Interviewer: The surface our nanobody covers spans a helix, a loop and neighbouring strands of an AsnC/Lrp ligand binding domain-containing transcription regulator from Atribacterota.

The target is: MAVQAYILLQIQVGKAQNVKKELALYSWVIRIDRVMGPFDLILLVEAEDNQEIGERLLKEIQKIHEVKSTLTCPII

The starting nanobody is: EVQLVESGGGVVQPGGSLRLSCAASGFTSGYLAMYWYRQAAGIERELIASILSDGFEAYVDSVKGRFTISRDNSENTMYLQMNSLRAEDTGLYYCAAIIRSRRPSARYWGQGTLVTVSS

A model of the two together, with the target as the first chain:
Amino acid sequence: MAVQAYILLQIQVGKAQNVKKELALYSWVIRIDRVMGPFDLILLVEAEDNQEIGERLLKEIQKIHEVKSTLTCPII
Amino acid sequence: EVQLVESGGGVVQPGGSLRLSCAASGFTSGYLAMYWYRQAAGIERELIASILSDGFEAYVDSVKGRFTISRDNSENTMYLQMNSLRAEDTGLYYCAAIIRSRRPSARYWGQGTLVTVSS
Repeated sequence: MAVQAYILLQIQVGKAQNVKKELALYSWVIRIDRVMGPFDLILLVEAEDNQEIGERLLKEIQKIHEVKSTLTCPII
Repeated sequence: EVQLVESGGGVVQPGGSLRLSCAASGFTSGYLAMYWYRQAAGIERELIASILSDGFEAYVDSVKGRFTISRDNSENTMYLQMNSLRAEDTGLYYCAAIIRSRRPSARYWGQGTLVTVSS
């Protein structure tokens, strides 16, 4: 059974749109919003379980140079 | 209950065009992200285009500028317009969707439609 989470991203200045385009090609990403405040992007993602969310975060998102930080909020 | 049905595949000459359709049924309204994948012989299925729940489109470099994903929300149908087709575009094309529903969300796949580009 699948689980969903929000992932909040801080992105290097001027790079949010390019990062958004890259993230939209990941098969587990459903929605990407650009936002104001301490974060630049909020992702809605879906995976088989929270372990997969963590694995994909490390393997895919955290390897993007322009991503400065992430905060993962599993949906209950 | 959720079903995805692809159509529009066929045989076409290099430089030609095809329009693939993916009709979705059996879901309620909500977030719907949809994707096109293709699978060439001997290769793993690859994502080539996406349309996210808010309509944001993304494409891999190999199809960018030639393929266009679109969605008709009134018909729950996604399209892939393929122009300037090349021999390397030959393969089985799948649509996929993630649908928010009463059940835990899940990924749904179509059966695939074959595209052959040959002279």

How should we read the comparisons?

Designer: Every structure and binding verdict here comes from computation rather than experiment. Numbering is sequential along each chain, not by antibody convention. Replacements are always in the binder, and each variant faces the best design so far, the parent sequence.

Interviewer: Take Y31I, L52F and P104R. Tyr31 has no steady contact, Leu52 rests against target Ala24, Ile30, Arg31 and Ile32, and Pro104 against Met1. Do these replacements favour binding or disfavour it?

Designer: They disfavour it, the prediction says. No reliable pose emerges to explain why, and the parent sequence stays.

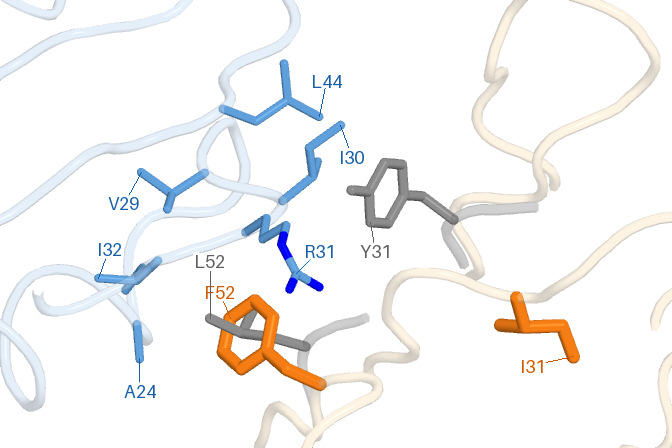
L52F and Y31I near target Ala24, Ile30 and Arg31, with old side chains gray, new ones orange and target residues blue. These views use one predicted model apiece and draw its polar contacts as dashes; the text counts only contacts that most of the models share.

Interviewer: Now L52F joins I98V and S105T. Ile98 touches target Ile30, and Ser105 hydrogen-bonds to target Gln4 and Glu46. Is this a weaker or stronger partner?

Designer: Apparently neither, as modelled. Thr105 adds a backbone hydrogen bond with target Glu46, while binder Ser53 loses its bond to Ile30, perhaps cancelling the gain.

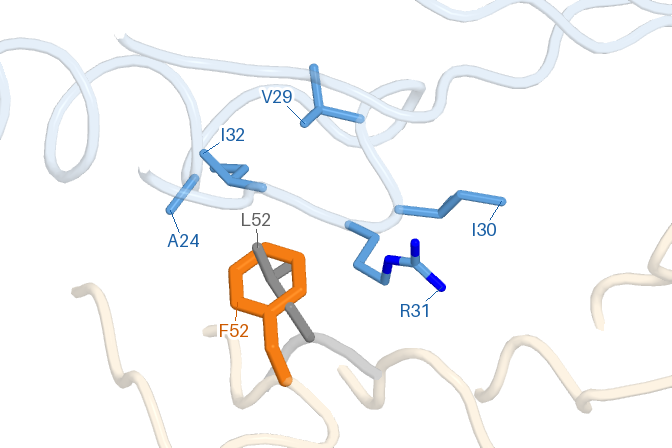
L52F beside target Ala24, Ile30, Arg31 and Ile32.

Interviewer: Say whether S53E with I98V and S105T hurts or helps, given Ser53's backbone bond to target Ile30.

Designer: Neither, by prediction, so none is kept. Glu53 and binder Asp54 form salt bridges with target Arg31 and Lys20 respectively. Binder Tyr35 loses a hydrogen bond and Leu52 some packing, which may offset them.

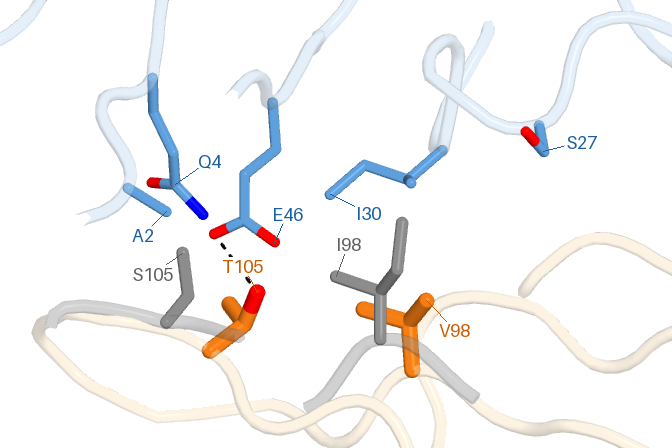
S105T and I98V near target Gln4, Ile30 and Glu46.

Interviewer: Phe56 lies along target Lys20, Lys21 and Ala24, Ala106 grazes Glu46, and Arg107 bonds to the target's Ser27 backbone. Can F56E, A106Y and R107N be regarded as beneficial?

Designer: No, they are predicted to be severely detrimental, with no dependable pose. Asparagine may be too short to reach Ser27, though no replacement is isolated.

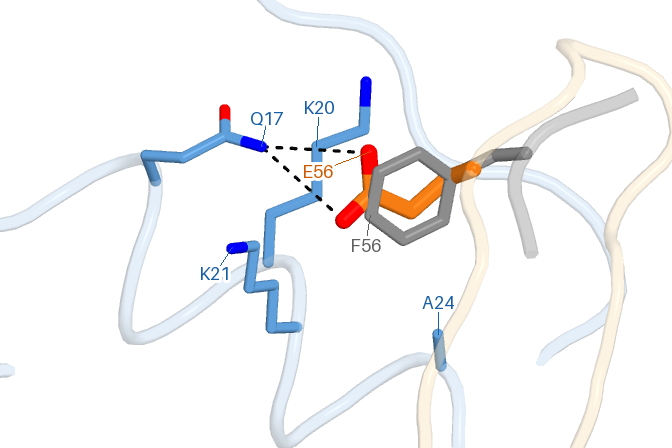
F56E beside target Gln17, Lys20, Lys21 and Ala24.

Interviewer: Would Y31F, S105T and A106G strengthen the grip? Of the old residues, only Ser105 and Ala106 steadily reach the target, around Glu46.

Designer: Yes, predicted binding strengthens, and this becomes the parent sequence. Gly106 bonds through its backbone to target Glu46, Thr105 only brushes Ala2 and Glu46, and Phe31 has no steady contact. Glycine's flexibility may help the loop settle, but the credit belongs to the set.

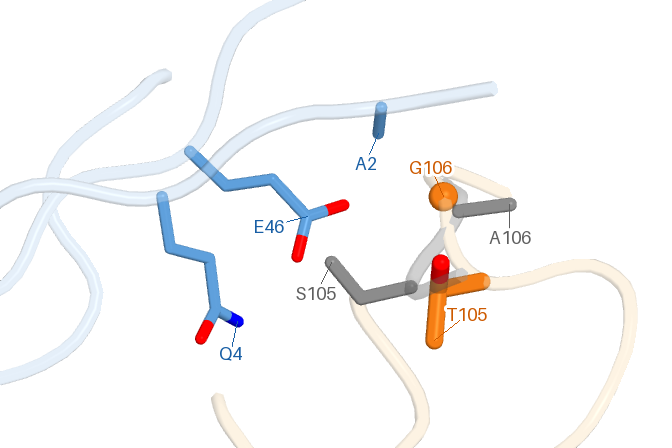
S105T and A106G near target Ala2, Gln4 and Glu46.

Interviewer: Ala33 and Ile98 both meet target Ile30, Ile98 also meets Glu46, and Pro104 now lacks a steady partner. Do A33V, I98V and P104R favour binding or disfavour it?

Designer: They favour it in the model, and all carry forward. Both valines touch Ile30, perhaps fitting around it better, while Arg104 stays unengaged. Binder Asp54 gains a salt bridge to target Lys20, although Tyr35's bond to target Val29 goes, as do the Leu52 and Ser53 contacts with Ile30.

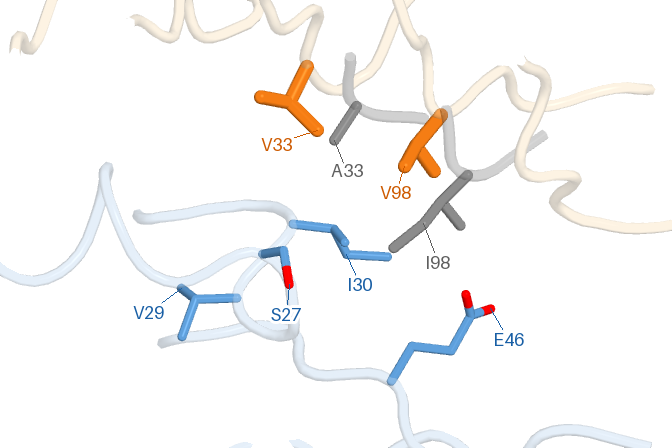
I98V and A33V near target Val29, Ile30 and Glu46.

Interviewer: Leu32 and Val98 sit against target Ile30, and Tyr59 grazes Leu25. Is the L32N, Y59I and V98N variant a weaker or stronger partner?

Designer: Much weaker, it appears from the prediction, with no settled pose. Polar asparagines probably make poor neighbours for hydrophobic Ile30.

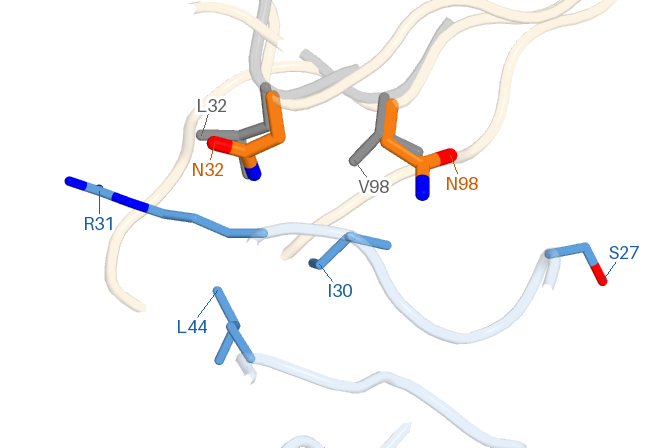
L32N and V98N near target Ser27, Ile30 and Arg31.

Interviewer: Tyr35 and Ser50 hydrogen-bond to the target backbone at Ser27 and Ala24 respectively, and Phe56 covers the helix. Do Y35F, S50N and F56V hurt or help?

Designer: They hurt predicted binding badly. The pose is uncertain, but phenylalanine lacks tyrosine's hydrogen-bonding hydroxyl, which could contribute.

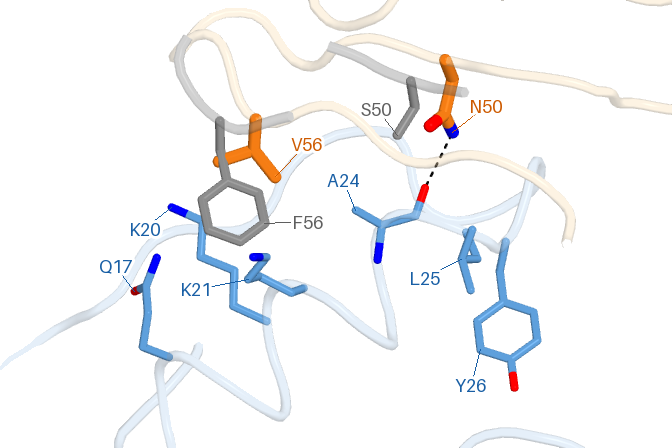
F56V and S50N near target Lys20, Lys21 and Ala24.

Interviewer: Can S50R, A58Y and Y59I be regarded as beneficial? Ser50 holds target Ala24, while Ala58 and, faintly, Tyr59 touch target Leu25.

Designer: No, the computed result is far worse, without a credible pose. Arginine and tyrosine may be too bulky where small residues approach the helix.

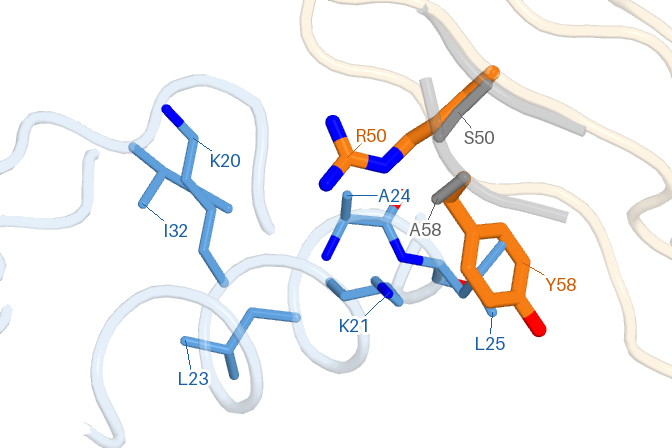
S50R and A58Y, laid onto the parent sequence's pose, near target Lys21, Ala24 and Leu25.

Interviewer: Val33 meets target Ile30, Phe56 the helix, and Thr105 skims target Gln4, Ile30 and Glu46. Would V33Y, F56H and T105I strengthen the grip?

Designer: No, the modelled grip weakens greatly, and new contacts cannot be assigned. One possibility is that tyrosine overfills the space beside Ile30.

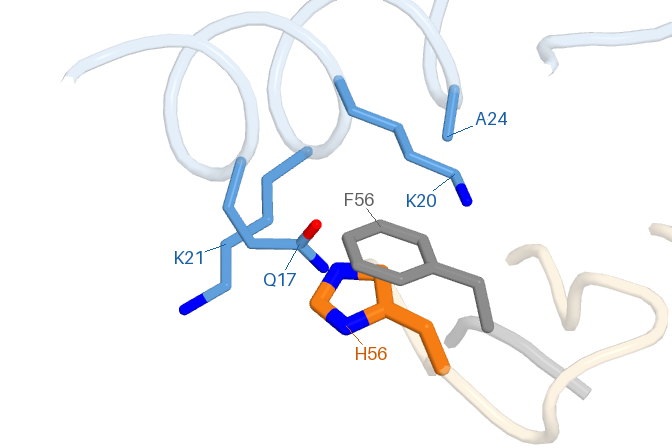
F56H beside target Gln17, Lys20, Lys21 and Ala24.

Interviewer: Y35V, A58K and Y59R replace the residue bonding to target Ser27 and those beside Leu25. Do they favour binding or disfavour it?

Designer: They strongly disfavour it, by prediction, leaving the placement unclear. Valine cannot supply that hydrogen bond, and long positive side chains may suit the lysine-bearing helix poorly.

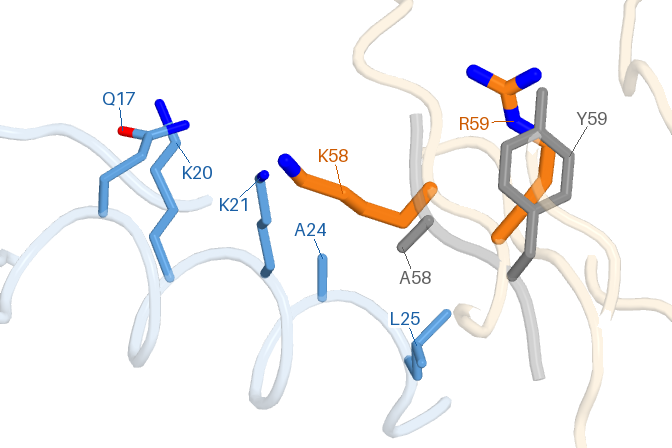
A58K and Y59R near target Lys20, Lys21 and Leu25.

Interviewer: Y35V, S50L and V98L alter the partners of target Ser27, Ala24 and Ile30. Is that variant weaker or stronger?

Designer: Far weaker, as computed, with no trustworthy pose. Removing both hydroxyls that bond to the target backbone is a plausible cause.

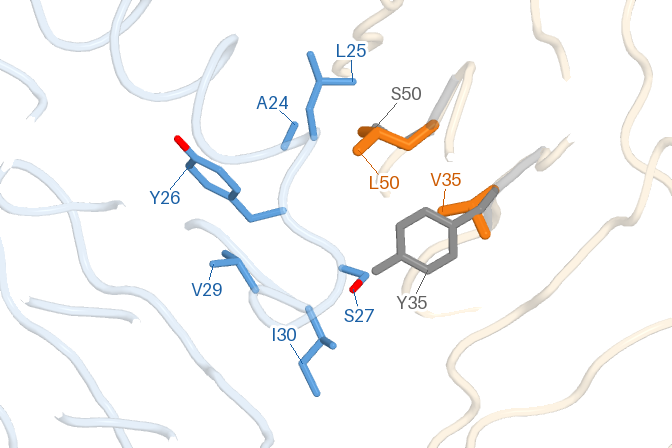
Y35V and S50L, laid onto the parent sequence's pose, near target Ala24, Leu25 and Ser27.

Interviewer: Asp54 pairs with target Lys20, Thr105 makes glancing contacts, and Arg107 engages target Ser27 and Glu46. Say whether D54K, T105V and R107I hurt or help.

Designer: They are predicted to hurt greatly. No clear pose results, perhaps because both salt bridges become impossible and Lys54 would face a like charge.

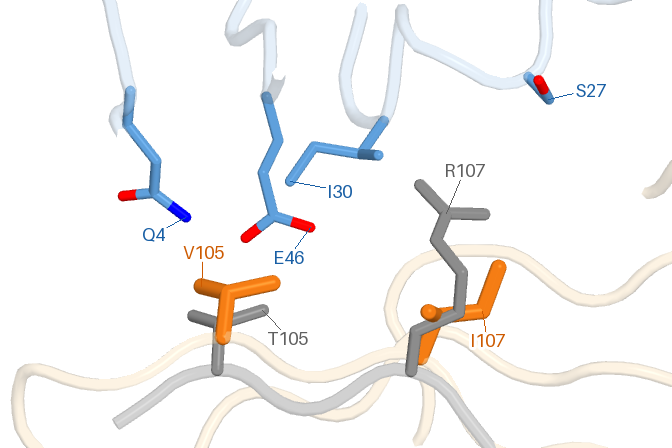
T105V and R107I, laid onto the parent sequence's pose, near target Gln4, Ser27 and Glu46.

Interviewer: Gly30 and Arg102 have no steady contacts, and Leu52 now leans on target Ile32. Can G30N, L52F and R102G be considered beneficial?

Designer: No, they look inconsequential in the model and are not kept. Phe52 reaches target Ala24, Ile30, Arg31 and Ile32, so broader contact need not mean a better design.

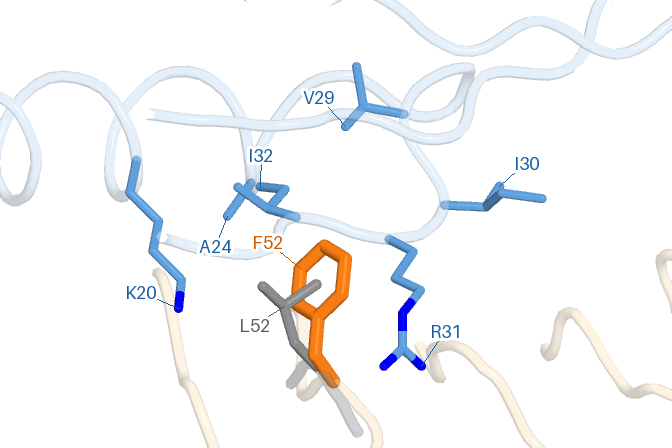
L52F near target Lys20, Ala24, Ile30 and Ile32.

Interviewer: Would L32E, Y59W and R107I strengthen the grip? Leu32 touches target Ile30, Tyr59 brushes Leu25, and Arg107 holds target Ser27 and Glu46.

Designer: No, the expected grip is much weaker and the pose unresolved. A charge beside hydrophobic Ile30, or the loss of arginine's polar contacts, could be responsible.

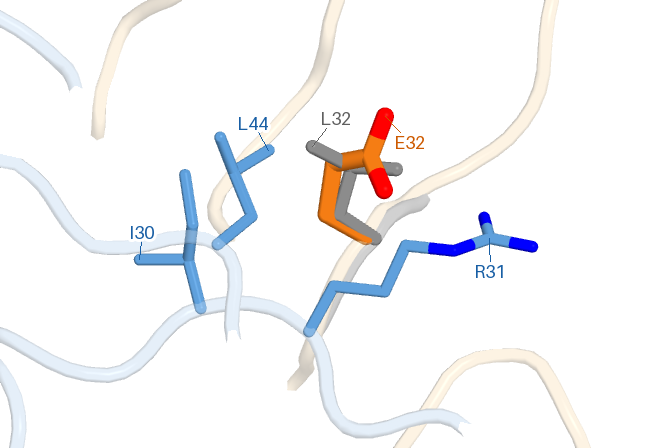
L32E beside target Ile30, Arg31 and Leu44.

Interviewer: Ser53 and Ile99 lack steady contacts, while Phe56 spans target Gln17, Lys20, Lys21 and Ala24. Do S53G, F56T and I99L favour binding or disfavour it?

Designer: They favour predicted binding, giving a new parent sequence. Thr56 touches both lysines, and binder Leu52 and Ala58 gain contact with Lys20 and Lys21 respectively. The smaller residue may let its neighbours approach the helix, though Gly53 and Leu99, still unengaged, could act indirectly.

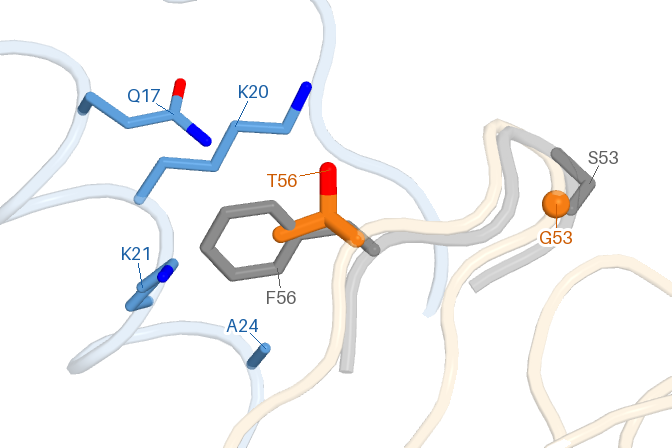
F56T and S53G near target Gln17, Lys20, Lys21 and Ala24.

Interviewer: Ser29 has no steady partner, Leu52 meets target Lys20, Ala24 and Ile32, and Glu57 grazes Lys21. Is the S29N, L52F and E57T variant weaker or stronger?

Designer: Weaker, the model suggests. Thr57 gains a backbone bond to target Lys21, and Phe52 trades Lys20 for Ile30 and Arg31. Binder Ala58 picks up Ala24, but it and Thr56 lose their packing against Lys21, which may outweigh the gains.

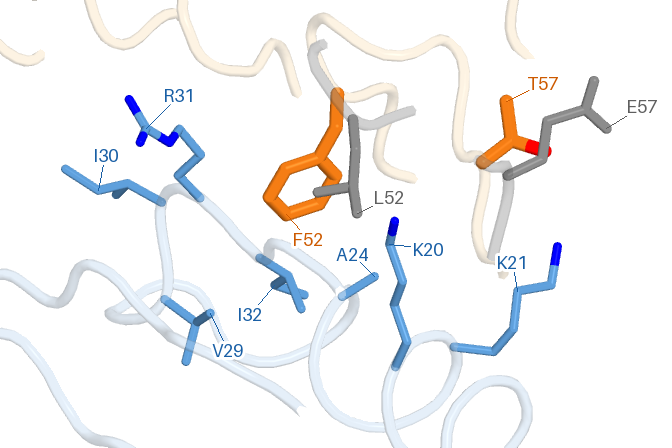
L52F and E57T near target Lys21, Ala24, Ile30 and Ile32.

Interviewer: Which design comes out best overall?

Designer: The one carrying Y31F, A33V, S53G, F56T, I98V, I99L, P104R, S105T and A106G. It is predicted to bind far better than the start, with a confidently modelled interface.

Its sequence is: EVQLVESGGGVVQPGGSLRLSCAASGFTSGFLVMYWYRQAAGIERELIASILGDGTEAYVDSVKGRFTISRDNSENTMYLQMNSLRAEDTGLYYCAAVLRSRRRTGRYWGQGTLVTVSS

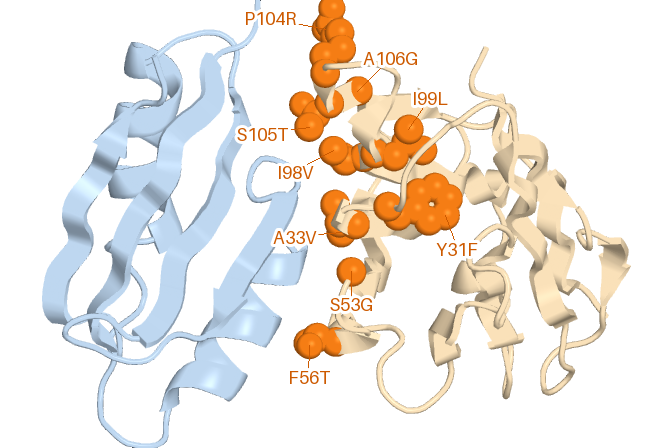
The final complex, with the target pale blue, the binder pale orange and side chains that differ from the start as orange spheres.

Interviewer: What does this target want from a binder?

Designer: The predictions favour modest hydrophobic side chains around target Ile30, supplied by binder Leu32, Val33 and Val98, with Leu47, Ala58 and Val60 covering target Leu25. They favour hydrogen bonds to the target backbone, from binder Tyr35 and Arg107 to Ser27 and from Ser50 to Ala24. At the target's helix lysines, they prefer acidic Asp54, compact Thr56 and Leu52, where phenylalanine never features in an improvement. Binder Thr105 offers a hydroxyl to target Gln4 and Glu46, with flexible Gly106 beside it.

Because the replacements come in groups, individual roles remain inferences. Still, the predictions argue against polar residues at binder positions 32 and 98, bulk at 33, 50 and 58, and losing the hydroxyls at 35 and 50 or the charges at 54 and 107.